# Side-chain swaps in a minibinder against an NDUFAF4 family protein

The target was an NDUFAF4 family protein from Eubacteriales, possibly a single domain of it.

Target sequence: MRHLVFQVKENEIEPCHYLKCPADGRYEKAEQSDMEIQRFLLWAHKAGLLKVWGSRRFALEPDAAHKVLAPKYPAFLSAVQALSAVTPEVFERDDRLLDNLQIDLKHAVAGPQAYYILLEKQAPIPFERFLRVAKPEQTYYIGGVVLTFRD

Starting binder: GSYEFIAWYKEAQRVTFMSALRQIKRLREAGESQEKVDAVKDFAKEIMDEAQELIDENEAKLNQ

Predicted complex (target, then binder):
């Protein structure tokens, strides 16, 4: 499954430095880059998550992380409780249950996302994780957009 | 404020419209199907209509 990856920095990005499909095969070309950026920003703004200026500049709304992540906490707590209930016998003998519990925990923290953020030359992070790590009051800028995660 | 949001919504419309025009030109020059051209038009319309709803909502608030 392919996902949109938005190049994001804390300073304006010159158009010549916009992320494009690099030769290393990690990403694929996004055919409608400018329209995907506007749809993302309009969606996030309408959801109350981002304050946007112009076509490429944004900051998080103060309660964006809480609004998105607080409803996920009960599922996270349930996953922790299920893990804590694992007995030594289950731990030793039931590999499928252990896998399922780890998957449940991972999804409670940051499930699959339509949108990913690339802040530096690291791996893209899910938008929900960006909401956790982004600095409050920081202005961010979108440069390029690409596709990642080949099926 | 509402003025800043309206200005941004209009900029989003302008960027979307120009991007769609460039993409349609590229598709036609490449001999691509009318189906692909129509998909670009539909995508642009979706975005521009969403922005227009927000413009209308904010303009209504300013006139109260």
């Amino acid at each position: 499954m392919r996902h949109l990856v938005f190049q994001v920095k804390e300073n304006e990005i010159e158009p010549c430095h916009y992320l494009k499909c690099p030769a290393d095969g990690r990403y694929e070309k996004a055919e409608q880059s400018d329209m995907e950026i506007q749809r993302f920003l309009l969606w996030a703004h309408k959801a109350g998550l981002l304050k946007v200026w112009g076509s490429r500049r944004f900051a998080l709304e103060p309660d964006a992380a809480h609004k998105v992540l607080a409803p996920k906490y009960p599922a996270f707590l349930s996953a922790v409780q299920a893990l804590s209930a694992v007995t030594p016998e289950v731990f030793e003998r039931d590999d499928r249950l252990l896998d399922n519990l780890q998957i449940d925990l991972k999804h409670a923290v940051a499930g699959p996302q339509a949108y990913y953020i690339l802040l530096e030359k690291q791996a893209p992070i899910p938008f929900e994780r960006f909401l956790r790590v982004a600095k409050p009051e920081q202005t961010y800028y979108i440069g390029g957009v690409v596709l990642t995660f080949r099926d | 404020g509402s003025y800043e949001f309206i200005a941004w919504y209009k900029e989003a419309q302008r960027v979307t419209f120009m991007s769609a025009l460039r993409q349609i030109k590229r598709l036609r020059e490449a001999g691509e199907s009318q189906e692909k051209v129509d998909a670009v038009k539909d995508f642009a319309k979706e975005i521009m209509d969403e922005a227009q709803e927000l413009i209308d909502e904010n303009e209504a608030k300013l006139n109260q």

All structures and outcomes below were computed with a structural model, and none was checked by experiment.

## F5S

The first candidate carried F5S and was predicted to bind better than the starting design. F5, in the binder's first helix, had rested against the target's H45, while serine made no lasting contact. Lost contact does not itself explain a gain, but the ring may have been too bulky there. This candidate became the template, the best design so far and the basis for further swaps.

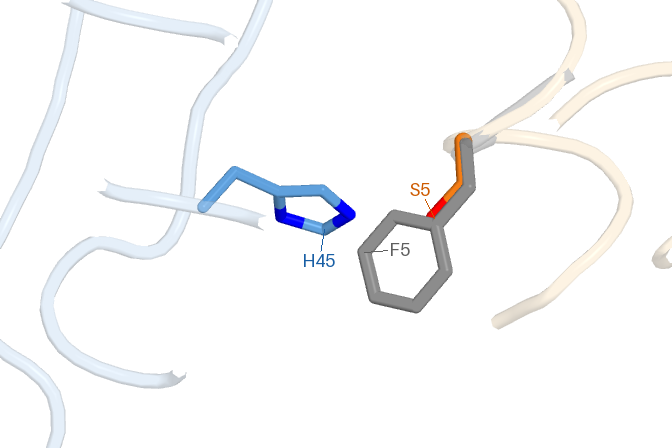
F5S beside the target's H45, with the old side chain in gray, the new one in orange and the target in blue. Here and below, any dashes link polar atoms that lie close in one sampled model; the text goes by what most predictions agree on, which may be fewer bonds.

## F43T

With F43T, predicted affinity fell. F43, in the binder's second helix, had spread across the target's Q32, M35, E36 and R39. Threonine reached only M35, probably because a short, branched side chain cannot cover as much surface as a flat ring.

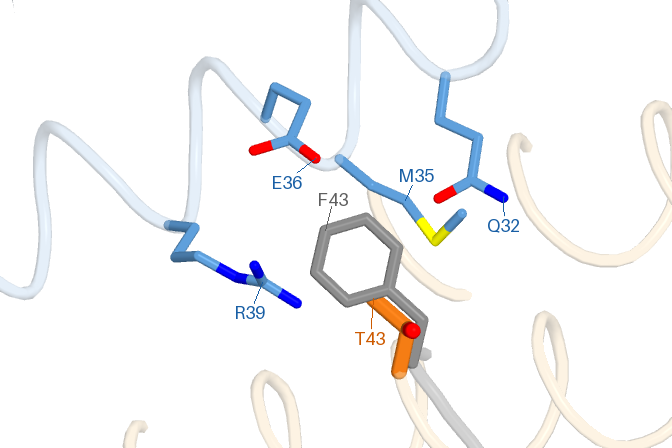
F43T with the target's Q32, M35, E36 and R39.

## E50Y

Swapping in E50Y sent computed binding down. The second-helix glutamate had formed a salt bridge with the target's K46. Tyrosine lay against the target's K46 and L42, and the binder's A12 also met L42, but this added packing apparently did not repay the lost charge pair.

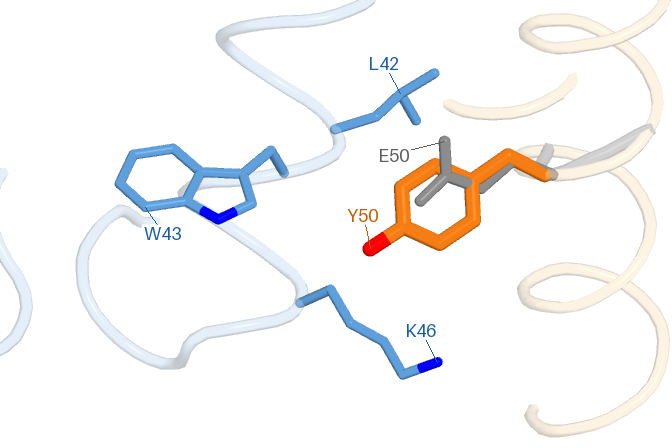
E50Y with the target's L42, W43 and K46.

## F43A

The F43A candidate was predicted to bind worse. Alanine only grazed the target's Q32, M35 and R39 and no longer reached E36. As with threonine, the likely cost was the surface left uncovered without the ring.

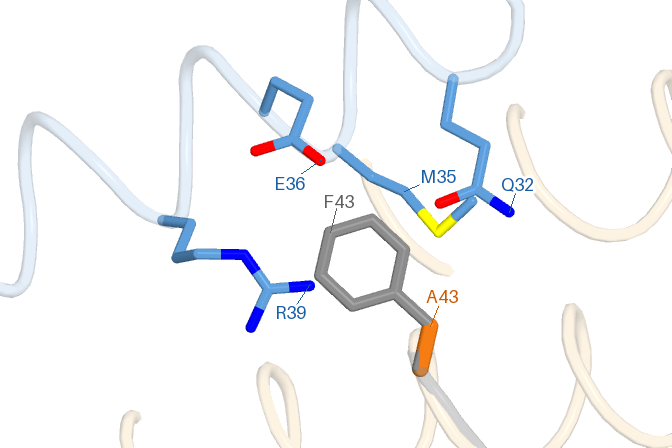
F43A with the target's Q32, M35, E36 and R39.

## R22K, F43S and L54F

Predicted affinity fell sharply when R22K, F43S and L54F were combined. In the first helix, lysine kept the charge of R22 but not its salt bridge to the target's D34, and S43 merely brushed the target's Q32 and R39. In the second helix, F54 settled against the target's L42, H45 and K46, improving on leucine's faint contact. The losses seem to have dominated, though no swap could be blamed individually.

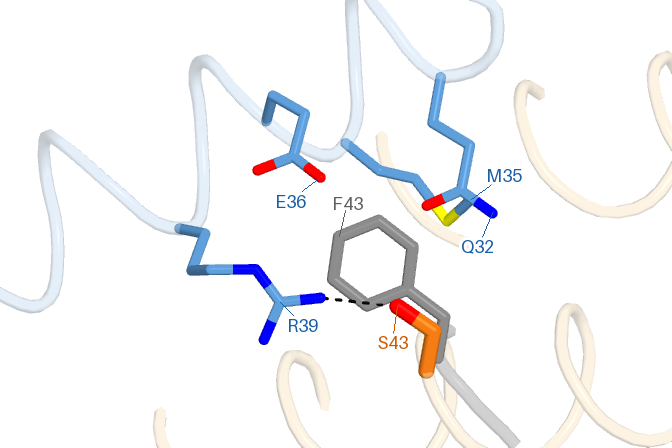
F43S with the target's Q32, M35, E36 and R39.

## E11Q

E11Q was expected to reduce affinity. The first-helix glutamate had only skimmed the target's loop residues G54 and S55, whereas glutamine sat more firmly against G54. These contacts do not explain the decline, although the missing negative charge may have mattered.

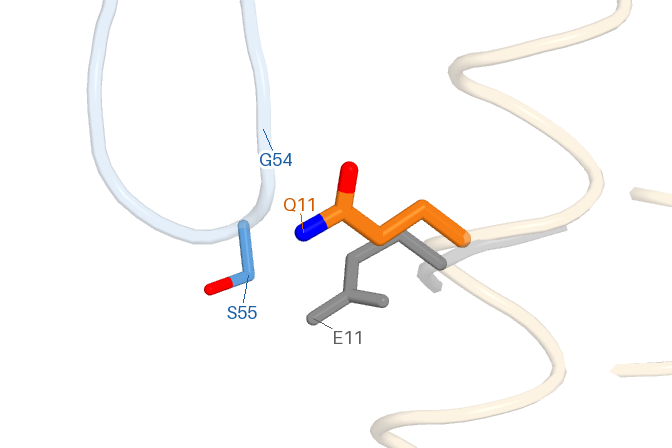
E11Q with the target's G54 and S55.

## R22E, F43Y and L54E

A candidate with R22E, F43Y and L54E was predicted to bind far worse. Reversing the charge at position 22 removed the salt bridge to the target's D34. Y43 kept the phenylalanine's contacts and added a hydrogen bond to the target's E36. E54 paired with the target's K46, while the binder's E50 lost that pairing.

Contacts shifted along the first helix too, where Y9 lost its hydrogen bond to the target's H45. Placing an acid near D34 was a plausible cause of the drop, but it was never tested alone.

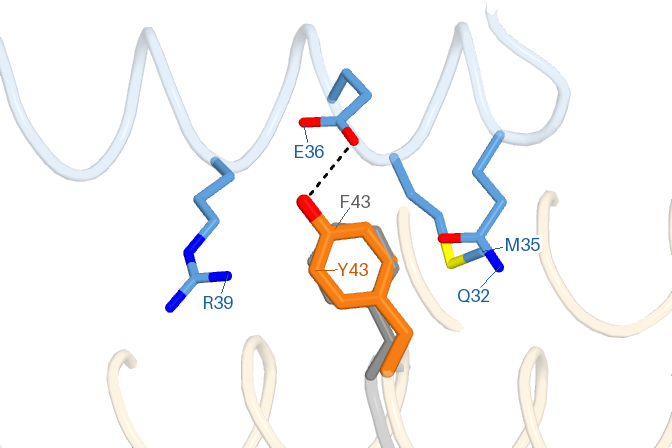
F43Y with the target's Q32, M35, E36 and R39.

## T16Y, E50W and L54A

Together, T16Y, E50W and L54A drove computed binding far down. The model could not place this binder reliably, so its new contacts were unknown. In the template, first-helix T16 had touched the target's M35, E50 had paired with its K46, and L54 had made only light contact. Crowding by the new rings and loss of the charge pair were both possible causes.

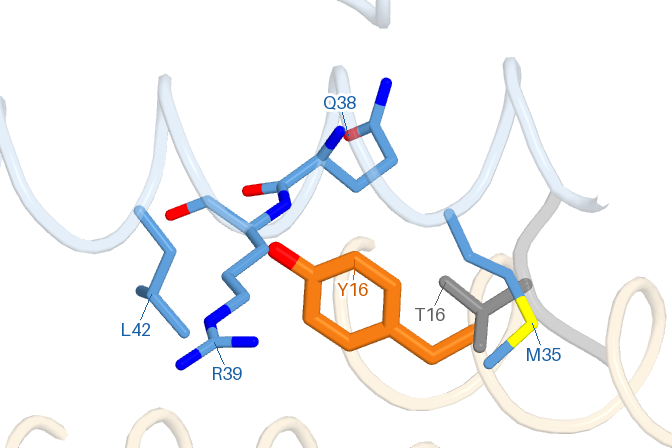
T16Y with the target's M35, Q38, R39 and L42.

## A20L

A20L left predicted affinity about the same. Both alanine and leucine at this first-helix position touched the target's M35. The binder's S19 also gained contact with M35, and its Q23 and V40 with the target's Q32. There was evidently room for leucine but no clear benefit, and the template kept alanine.

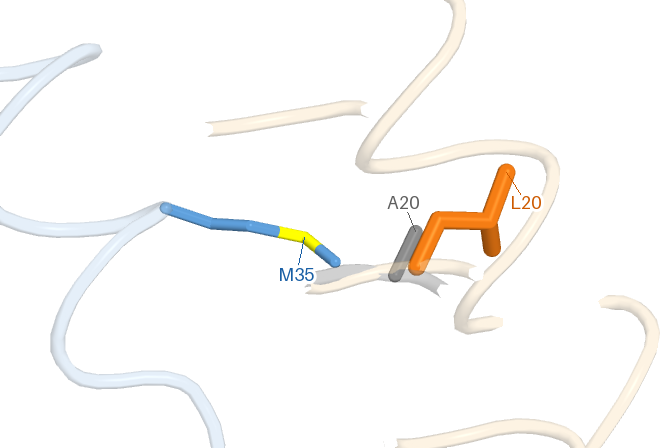
A20L beside the target's M35.

## Y9A

With Y9A, predicted affinity rose. The first-helix tyrosine had leaned on the target's H45 and hydrogen-bonded to it, while alanine had no stable contact. The binder's L54 now reached H45, and its V15 lost touch with the target's Q38. As with F5S, removing a ring near H45 may have let the helices settle more comfortably. The swap joined F5S in the template.

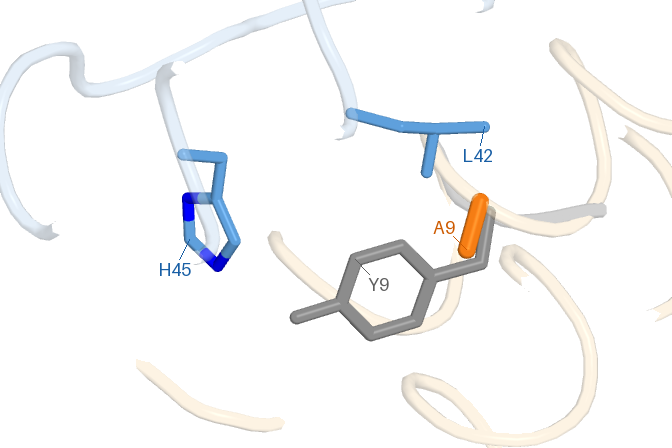
Y9A with the target's L42 and H45.

## F43K

Computed binding went down with F43K. Lysine hydrogen-bonded to the target's Q32 and formed a salt bridge with its E36, but gave up the ring's contact with M35 and brought a positive charge close to R39. The binder's E50 also lost its salt bridge to the target's K46. Polar bonds appeared to be a poor substitute for broad aromatic cover.

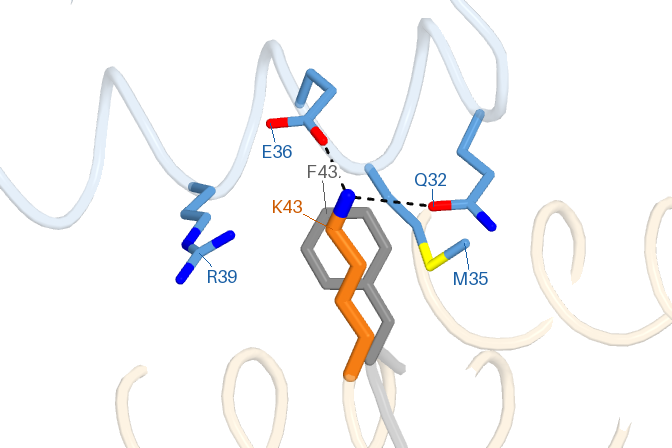
F43K with the target's Q32, M35, E36 and R39.

## N63A

The N63A candidate was predicted to bind about as well as the template. Neither side chain, near the end of the second helix, had a persistent contact with the target, which fits the lack of effect. The swap was not kept.

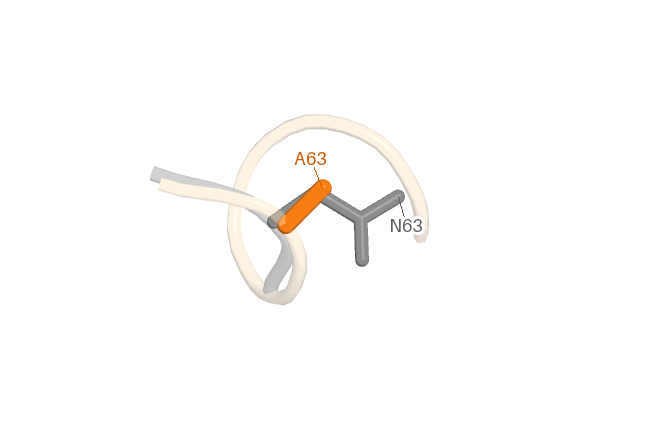
N63A, with no target residue near enough to be drawn.

## T16V

T16V made little difference to computed binding. Valine, close to threonine in size and shape, kept the contact with the target's M35 and added Q38. Elsewhere, the binder's E4 met the target's W53 and its W8 hydrogen-bonded to Q38, while its E46 lost a salt bridge to the target's R39. The threonine hydroxyl seemed dispensable, but the template stayed as it was.

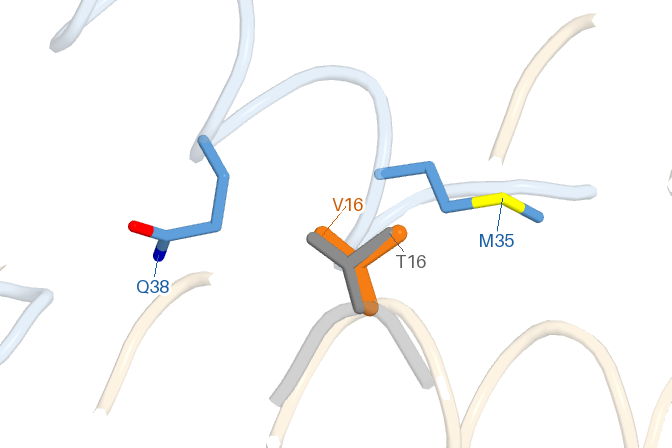
T16V with the target's M35 and Q38.

## T16H

T16H was expected to reduce affinity greatly. Threonine had fitted against the target's M35, but with histidine the model found no dependable arrangement of the complex. Since valine was tolerated and the tyrosine-containing candidate also could not be placed, this site probably has too little room for a ring.

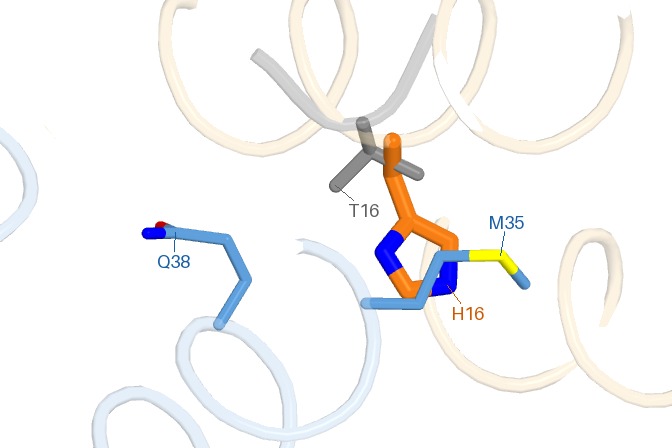
T16H with the target's M35 and Q38.

## Y3R, W8M and A44L

The combination of Y3R, W8M and A44L raised predicted affinity. In the first helix, M8 kept the tryptophan's contacts with the target's L41, L42, H45 and V52, dropping only W53. Position 3 remained off the interface, and second-helix position 44 still just grazed the target's M35.

The binder's S5 now touched and hydrogen-bonded to the target's H45, and its V15 regained the target's Q38. Flexible methionine may have allowed a closer fit, but the gain could not be assigned to any one swap. All three entered the template.

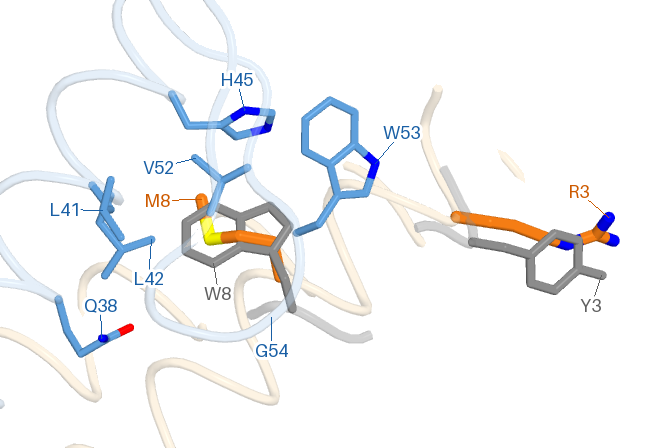
W8M and Y3R with the target's Q38, L41, L42, H45, V52, W53 and G54.

## S5K, A20P and E50N

Computed binding dropped steeply with S5K, A20P and E50N. No trustworthy pose emerged, so the new contacts could not be read. In the template, S5 had hydrogen-bonded to the target's H45, A20 had touched its M35, and E50 had shared a backbone hydrogen bond with its K46. Proline lacks the backbone NH that a helix relies on and may have distorted the first helix, though the other swaps could also have contributed.

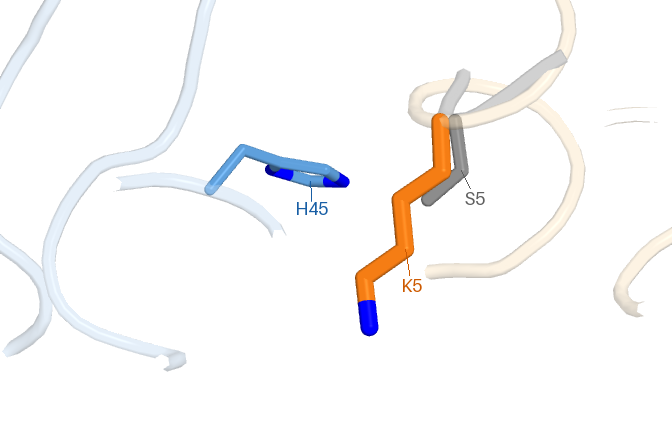
S5K beside the target's H45, with the variant laid onto the earlier design's pose.

## S5K, M8W and Q23N

The candidate bearing S5K, M8W and Q23N was predicted to bind worse. K5 touched the target's H45 without serine's hydrogen bond. W8 kept methionine's contacts and added the target's G54, and first-helix N23 gained a hydrogen bond to the target's Q32, which glutamine had only touched.

Meanwhile, the binder's E50 and E53 lost their hydrogen bond and salt bridge to the target's K46, and its A20 left the target's M35. These losses may have outweighed the additions.

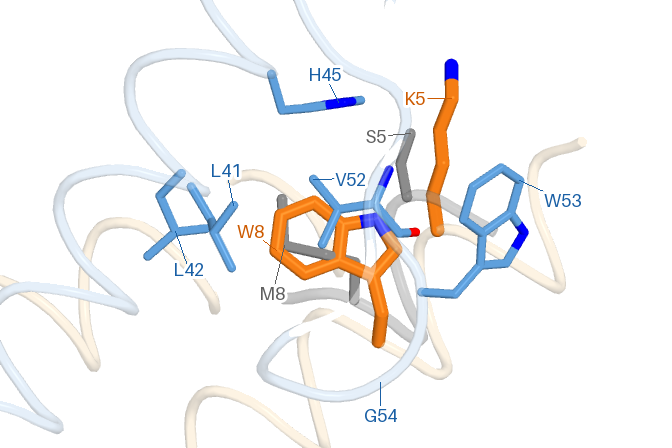
M8W and S5K with the target's L41, L42, H45, V52, W53 and G54.

## S5K

On its own, S5K made predicted affinity fall sharply. Lysine again touched the target's H45 without a hydrogen bond, and the binder's L54 lost contact with the target's K46. Taken with the earlier gain from removing phenylalanine, this suggested that position 5 suits a small side chain. The contacts do not show why the decline was milder when M8W and Q23N were also present.

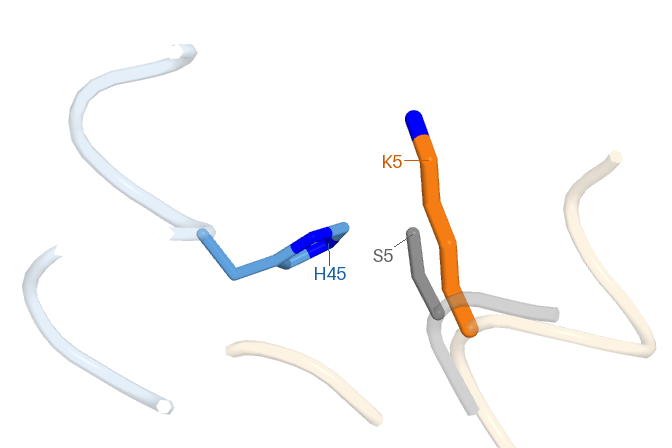
S5K beside the target's H45.

## The final design

The best design carried Y3R, F5S, W8M, Y9A and A44L. It had a confidently modelled interface and was predicted to bind far better than the starting design.

Final binder: GSRESIAMAKEAQRVTFMSALRQIKRLREAGESQEKVDAVKDFLKEIMDEAQELIDENEAKLNQ

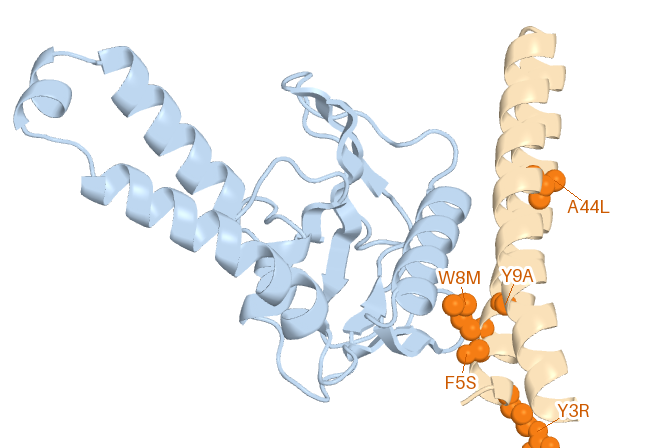
The whole final complex, with the target in pale blue, the binder in pale orange and side chains that differ from the start as orange spheres.

## What this target wants from a binder

The predictions favored nonpolar cover along the target helix running from D34 to K46. Binder F43 was the clearest requirement, spanning the target's Q32, M35, E36 and R39. Threonine, alanine and lysine each lowered predicted affinity there, and tyrosine was never tested alone. Binder I47 and A51 continued this surface over the target's M35, R39 and L42. Position 8 covered the target's L41, L42, H45 and V52 with a large hydrophobic side chain, methionine in the best design.

Small side chains were favored near the target's H45, with serine at binder position 5 and alanine at 9. Position 16, against the target's M35, suited a compact threonine or valine.

Complementary charges completed the modelled interface: binder R22 paired with target D34, binder E46 with target R39, and binder E53 with target K46. Only R22 among these was swapped, and always alongside other changes. The predictions also favored keeping the binder's glutamates at 11 and 50.

They argued against rings at binder positions 5, 9 and 16, against lysine at 5 or 43 and, less directly, against proline within the first helix. Extra contacts alone were no guide to higher predicted affinity.